# Designing an antibody Fv against ribosomal protein uS17

Target, from bacterial small ribosomal subunit protein uS17: MRGYVVSDKMDKTIVVEVEDRVKHALYGKVLRRNKKIKAHDEENSAGIGDLVIISETRPLSATKRFRLVEIVEKAK

Starting Fv: VH: QVQLQQSGAELSKPGASVKMSCKASGYNFSVYGMHWIKQRPGQGLEWIGYIVQRFSWIEYNQNFKDKATLTADKSSSTAYMELSSLTSEDSAVYYCARFLIRDKYWGQGTTLTVSS VL: DIQLTQSPSSLAVSAGDNVTMSCKSSQSVLYYLMNKNFLAWYQQKPGQSPKLLIYWASTRASGVPDRFTGSGSGTDFTLTISRVQVEDLAIYYCHQQYYLTTFGGGTKLEIK

Folding the sequences together gives this model.
């Protein structure tokens, strides 16, 4: 799952904005929405604006079920 | 400067294994993917797979899943690819590469010759 | 898997000509959140590693002459070389990073 880091304020945790595609029930239209996912970043490797890959992992907390697996581009 | 320095040419016999290396410098090796690409003489580029050392993340092209094994060593900033059960079809130049979206760097290539 | 199909497989032109080559993707490589196509073009001269020419379909890499132009979006992409020079003798590859990574089969450019 690919997205942008929008927050890195929490230790070992990033918030990643990803595309969320939702099909409209009545008309079959695909709606494109963004959603935010918390991901584990054990070594605080990613920063705001970075393009990253996150992957589902065993639950780390009630709201953290993803981890950072790659940085694809740095913001600058 | 980013540099990817690959190990030297290899001459191997059918059925053997070979392990080649790619030493990275000029960037934080551990957080980015290291890709491996095969190019047989006069042929196109064929992606093998990639590894991200820090996150223990590996992806393979399905065609290479039983042929190639990718590893990496943080302390030496070196990625490795081992090719097993060599045949003449494995004779090629093998590149390592760092594929960020905006910045793409290639090693100089390692030539493998498999001859009976 | 995303397949990239390049055409033509080869072409020969005179120095000073303009050339156009195509790369077609089996699926869109447009990343909606960035509005960027994850498609690159490479030049590979004999005996050398590939060299990046274009990323994001149309952005020239540092040091690439402006006679190299990338265009297109989604599934259809074009590399144009204006006023071809003798040193442009190479094989040109397209490369996608939208889903894992794949390369096109290449277009060989020869100079008469």
């Amino acid at each position: 799952m690919r997205g942008y880091v929008v927050s890195d304020k929490m230790d070992k945790t990033i918030v990643v904005e990803v595309e969320d595609r939702v099909k409209h029930a009545l008309y079959g239209k695909v709606l494109r929405r963004n959603k935010k996912i918390k991901a584990h970043d054990e070594e605080n490797s990613a920063g705001i604006g970075d393009l990253v890959i996150i992957s589902e992992t065993r639950p780390l907390s009630a709201t953290k079920r993803f981890r950072l697996v790659e940085i694809v581009e740095k913001a600058k | 400067q980013v540099q990817l320095q690959q190990s030297g040419a290899e001459l191997s016999k059918p059925g053997a294994s070979v392990k080649m290396s790619c030493k990275a410098s000029g960037y934080n090796f551990s957080v980015y993917g290291m890709h491996w690409i095969k190019q047989r003489p006069g042929q196109g580029l064929e992606w093998i797979g990639y590894i991200v050392q820090r996150f223990s993340w590996i992806e393979y092209n399905q065609n290479f899943k039983d042929k190639a094994t990718l590893t990496a060593d943080k302390s030496s900033s070196t990625a490795y690819m081992e090719l097993s059960s060599l045949t003449s079809e494995d004779s090629a130049v093998y590149y390592c590469a760092r594929f960020l979206i905006r910045d793409k760097y290639w090693g100089q290539g390692t030539t493998l010759t498999v001859s009976s | 898997d995303i397949q990239l199909t390049q055409s033509p497989s080869s072409l020969a032109v005179s120095a000073g000509d303009n050339v156009t080559m195509s790369c077609k993707s089996s699926q869109s490589v447009l990343y909606y959140l960035m509005n960027k196509n994850f498609l690159a073009w490479y030049q590979q001269k004999p005996g050398q590693s590939p060299k990046l020419l274009i990323y994001w379909a149309s952005t020239r890499a540092s040091g690439v002459p402006d006679r190299f132009t990338g265009s297109g979006s989604g599934t259809d992409f074009t590399l144009t070389i204006s006023r071809v020079q003798v040193e442009d003798l190479a094989i040109y590859y397209c490369h996608q990073q939208y889903y894992l990574t794949t390369f096109g089969g290449g277009t060989k450019l020869e100079i008469k």

The site is mostly strand, with hydrophobic target residues such as Leu51, Val69, Ile71 and Val72 among charged ones such as Arg2, Glu70 and Glu73. All structures and outcomes here are computed, and none is measured. Numbering runs sequentially along each chain, following no antibody scheme. The template is the best design so far, initially the starting Fv.

## Variant 1

Problem: How does heavy-chain G33D with light-chain F38K fare against the template?

Solution: It is predicted to fare far worse. No reliable pose emerges. Light-chain Phe38 had rested against target Arg2 and Leu51, and heavy-chain Gly33 had grazed target Glu70, so each new charge may meet a like charge.

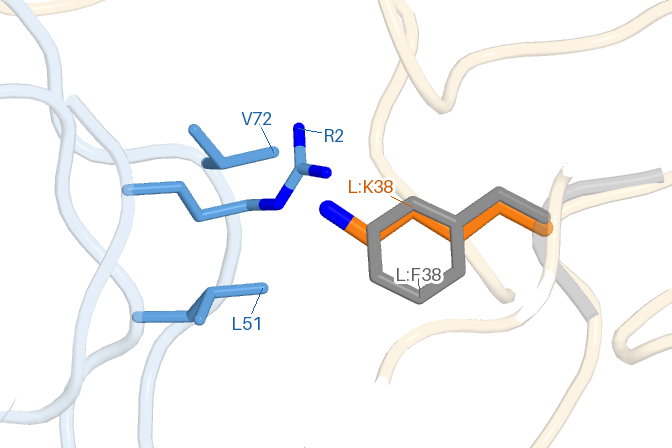
Light-chain F38K, overlaid on the template's pose near target Arg2, Leu51 and Val72, with the old side chain gray, the new orange and target residues blue. Only one of the repeated predictions is pictured each time, with dashes for its possible hydrogen bonds; the text goes by what most predictions agree on, which may be fewer bonds.

## Variant 2

Problem: What do heavy-chain V31P and light-chain Y32H do to affinity?

Solution: They raise predicted affinity, and both enter the template. Heavy-chain Pro31 keeps valine's contact with target Ile71 and adds a hydrogen bond between their backbones, perhaps by stiffening the loop. Light-chain His32 retains packing against target Glu19 and Arg32 while gaining a hydrogen bond to the latter. Either change could be responsible.

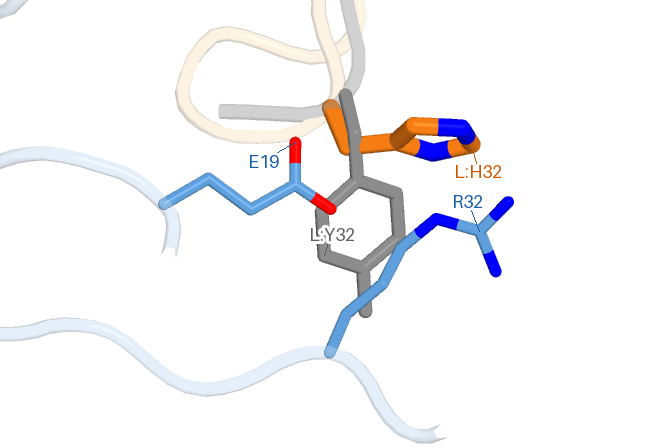
Light-chain Y32H beside target Glu19 and Arg32.

## Variant 3

Problem: Are heavy-chain P31I and V52A with light-chain Y98R a gain, a loss or neutral?

Solution: A large predicted loss. The pose is uncertain, but light-chain Arg98 may repel target Arg2, against which tyrosine had packed. The heavy-chain changes could loosen the hold on target Ile71 and Glu70.

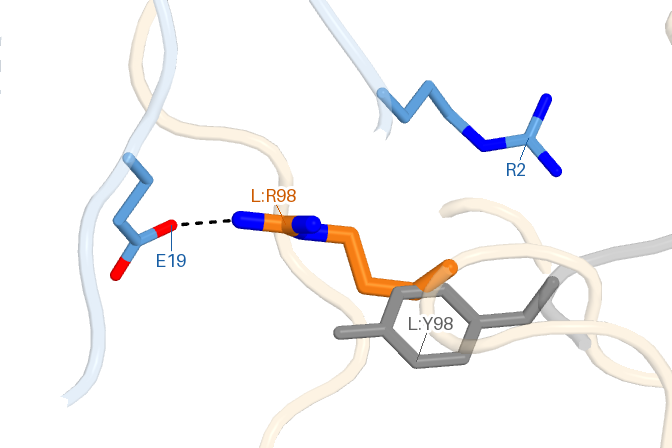
Light-chain Y98R near target Arg2 and Glu19.

## Variant 4

Problem: Heavy-chain F55P and R102Q with light-chain F38H leave binding about equal. True or false?

Solution: False; modelled binding is far worse. Heavy-chain Pro55, lacking an amide hydrogen, loses the backbone hydrogen bond to target Arg67 and packing along Leu68 to Glu70. Heavy-chain Gln102 forfeits a salt bridge to target Glu73, and light-chain His38 loses target Leu51.

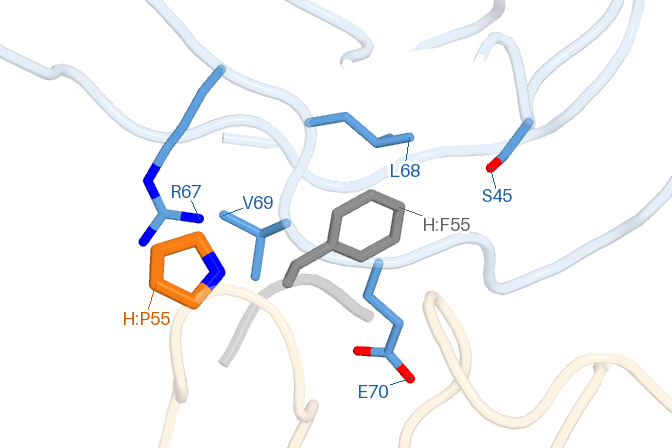
Heavy-chain F55P beside target Arg67 through Glu70.

## Variant 5

Problem: How does heavy-chain Y32Q with light-chain L33Y compare with the template?

Solution: It fares far worse in the prediction. Heavy-chain Tyr32 had lain against target Ile71 and Lys74, whereas glutamine hardly reaches Ile71. Light-chain Tyr33 gains a hydrogen bond to target Glu17 but gives up leucine's contacts with Val18 and Glu19.

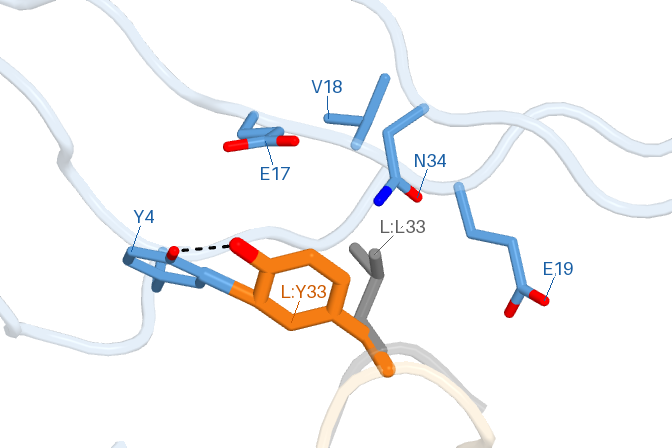
Light-chain L33Y among target Tyr4, Glu17 and Asn34.

## Variant 6

Problem: What happens to affinity with heavy-chain Y32W and F55W plus light-chain F38I?

Solution: Computed affinity falls sharply. Without a dependable pose, the cause is unclear. The tryptophans may crowd the target's Leu68 to Lys74 stretch, while isoleucine offers target Arg2 no flat ring.

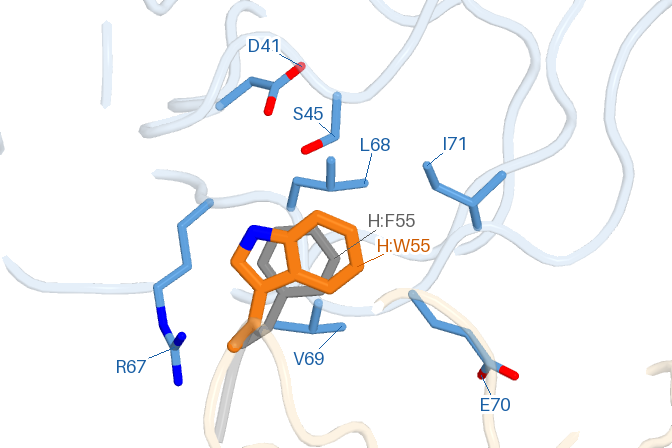
Heavy-chain F55W near target Arg67 through Ile71.

## Variant 7

Problem: Gain, loss or neutral for heavy-chain G33S with light-chain Y31G?

Solution: Neutral, as predicted, so the template stays. Heavy-chain Ser33 adds a hydrogen bond to target Glu70. That may offset light-chain Tyr31's lost contacts with target Arg2 and Leu51, and heavy-chain Pro31's separation from target Ile71.

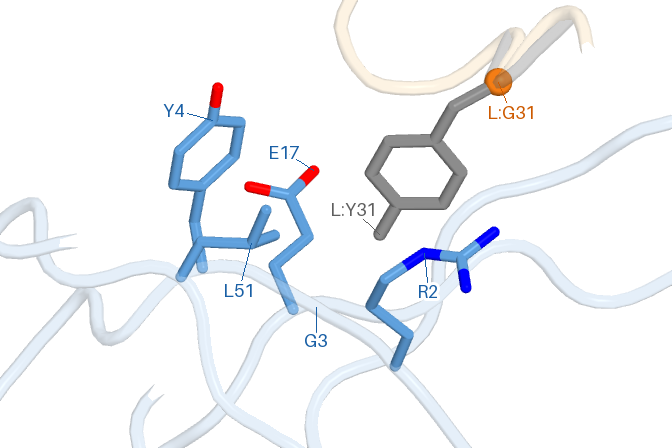
Light-chain Y31G near target Arg2 and Leu51.

## Variant 8

Problem: Heavy-chain R102H with light-chain Y31D roughly matches the template. True or false?

Solution: True; predicted binding is similar, and neither change is kept. Heavy-chain His102 hydrogen-bonds to target Glu73 without arginine's salt bridge. Light-chain Asp31 trades ring packing for a salt bridge to target Arg2, so the effects may cancel.

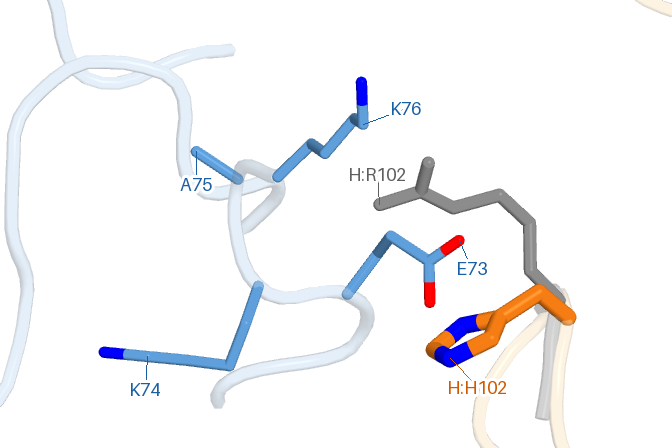
Heavy-chain R102H beside target Glu73 and Lys74.

## Variant 9

Problem: How does heavy-chain L100Y with light-chain F38R fare?

Solution: Far worse, by prediction. The complex cannot be placed with confidence. Light-chain Arg38 may repel target Arg2, and tyrosine may be too bulky where heavy-chain Leu100 met target Val72.

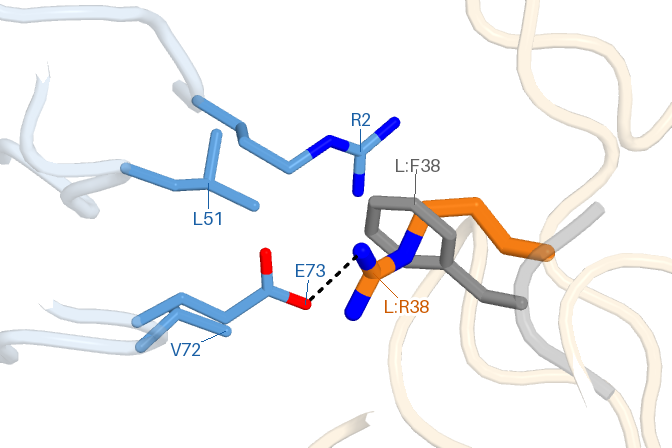
Light-chain F38R near target Arg2 and Leu51.

## Variant 10

Problem: What do heavy-chain F55A and R102S do to affinity?

Solution: They raise modelled affinity, and both join the template. Heavy-chain Ala55 packs less widely than phenylalanine but still touches target Val69 and, unlike proline, preserves the backbone bond to Arg67. Heavy-chain Ser102 holds target Glu73 through backbone and side-chain hydrogen bonds. The old ring and salt bridge appear dispensable.

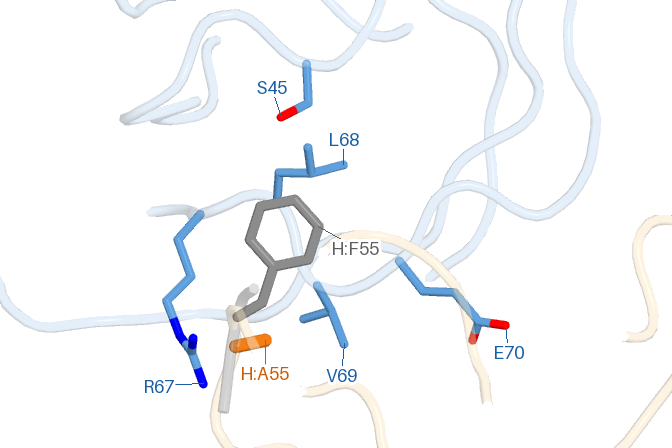
Heavy-chain F55A beside target Arg67 and Val69.

## Variant 11

Problem: Are heavy-chain Y32D and S102G a gain, a loss or neutral?

Solution: A large computed loss. Heavy-chain Asp32 only brushes target Ile71, where the ring had packed, and heavy-chain Gly102 loses serine's hydrogen bonds to target Glu73. New contacts from light-chain Trp56 to target Leu51 and Glu73 apparently cannot compensate.

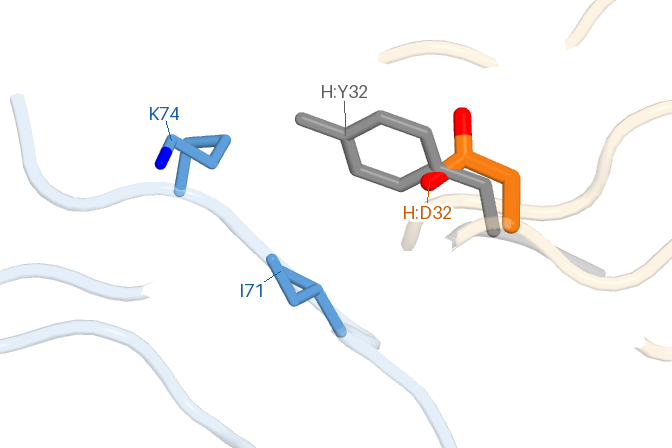
Heavy-chain Y32D near target Ile71 and Lys74.

## Variant 12

Problem: Heavy-chain N28K with light-chain Y31W and Y99N leaves binding about equal. True or false?

Solution: False; predicted binding improves, and this becomes the template. Where asparagine made no lasting contact, heavy-chain Lys28 forms a salt bridge to target Glu43 and a hydrogen bond to Ser45. Light-chain Trp31 loses tyrosine's hydrogen bond but spreads its larger ring over target Arg2, Gly3 and Leu51. Light-chain Asn99 merely grazes target Arg2. No change earns sole credit.

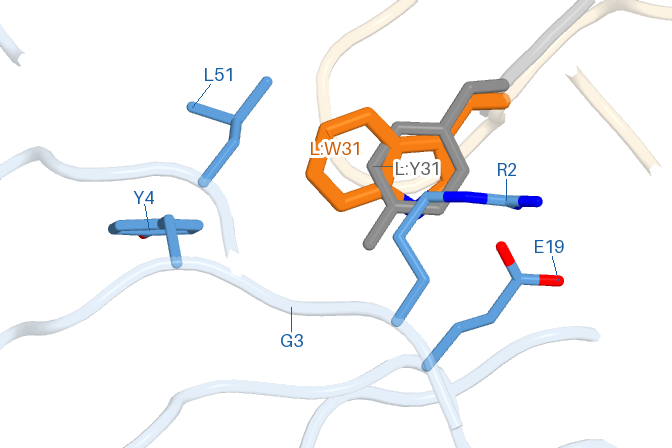
Light-chain Y31W beside target Arg2, Gly3 and Leu51.

## Variant 13

Problem: How do heavy-chain V52W and W57V fare against the template?

Solution: They are predicted to fare far worse. Heavy-chain Trp52 meets target Val69 instead of Glu70, while the shorter heavy-chain Val57 loses target Ser55 and Val69. Heavy-chain Lys28 also disengages, suggesting that relocating the bulk disturbs the wider fit.

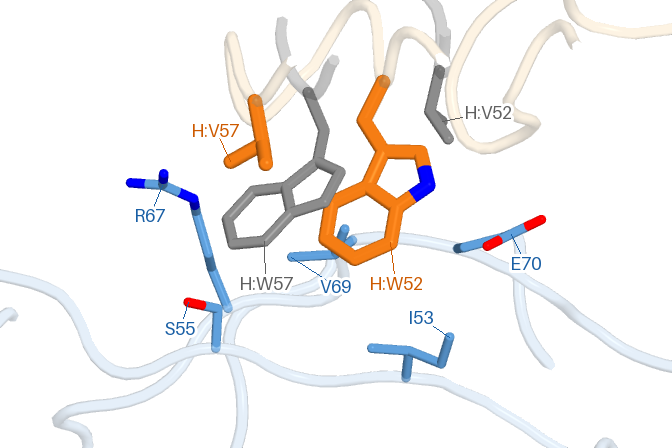
Heavy-chain V52W and W57V near target Ser55, Val69 and Glu70.

## Variant 14

Problem: What do heavy-chain L100G and light-chain L33I do to affinity?

Solution: Expected affinity is about unchanged, and the template stands. Glycine sheds leucine's packing against target Val72, but heavy-chain Ile101 picks up that contact, possibly compensating. Light-chain Ile33 stays against target Val18 and Glu19 while losing Tyr4 and Asn34.

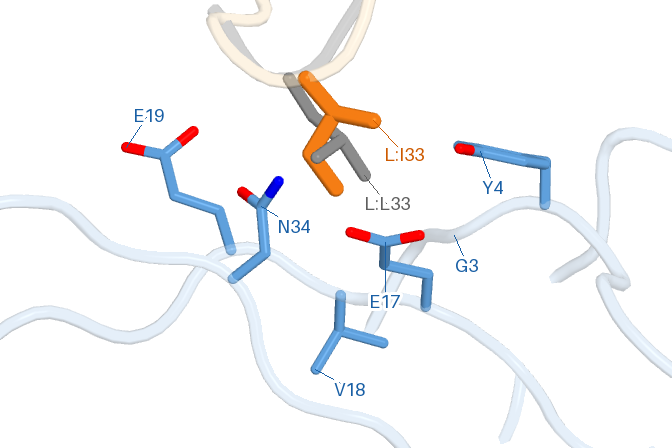
Light-chain L33I beside target Val18 and Glu19.

## Variant 15

Problem: Gain, loss or neutral for light-chain N35Q and N37S?

Solution: Neutral in the model, and neither is kept. Neither position engages the target steadily before or after, which probably explains the tolerance.

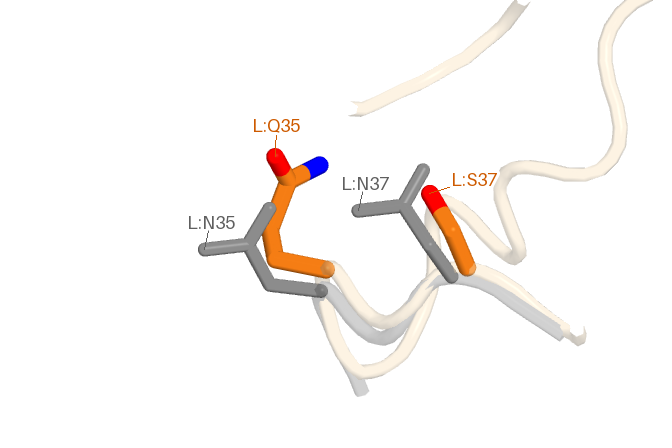
Light-chain N35Q and N37S, with no target residue close enough to draw.

## What the predictions favor

Variant 12 is the best overall, predicted to be far better than the start. It carries heavy-chain N28K, V31P, F55A and R102S with light-chain Y31W, Y32H and Y99N.

Final Fv: VH: QVQLQQSGAELSKPGASVKMSCKASGYKFSPYGMHWIKQRPGQGLEWIGYIVQRASWIEYNQNFKDKATLTADKSSSTAYMELSSLTSEDSAVYYCARFLISDKYWGQGTTLTVSS VL: DIQLTQSPSSLAVSAGDNVTMSCKSSQSVLWHLMNKNFLAWYQQKPGQSPKLLIYWASTRASGVPDRFTGSGSGTDFTLTISRVQVEDLAIYYCHQQYNLTTFGGGTKLEIK

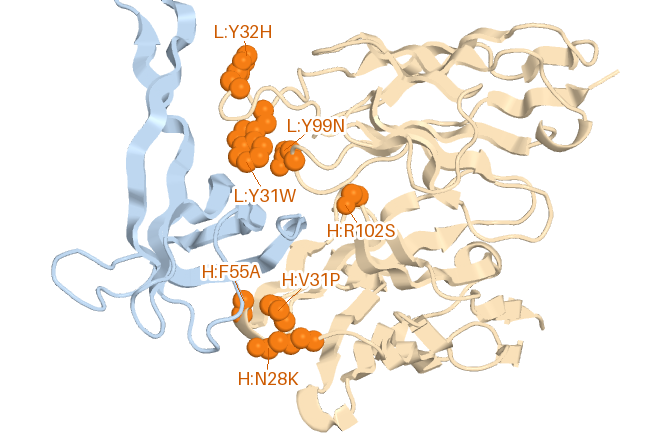
The final complex, target pale blue and binder pale orange, with changed side chains as orange spheres.

On the heavy chain, the predictions favor backbone hydrogen bonds from Ala55, Pro31, Ile101 and Ser102 to target Arg67, Ile71, Val72 and Glu73, respectively. Small side chains suffice at 55 and 102. Heavy-chain Tyr32, Tyr50, Trp57 and the compact Val52 supply packing, while the positive Lys28, Arg54 and Lys74 pair with target Glu43.

On the light chain, they favor aromatic rings at 31, 38 and 98 around target Arg2, and aliphatic side chains at 33 and 34 near target Val18 and Leu51.

They discourage positive charge beside target Arg2, proline at heavy-chain 55, and replacing heavy-chain Tyr32, heavy-chain Val52 or light-chain Phe38. Because the changes always come in combination, each preference remains an inference.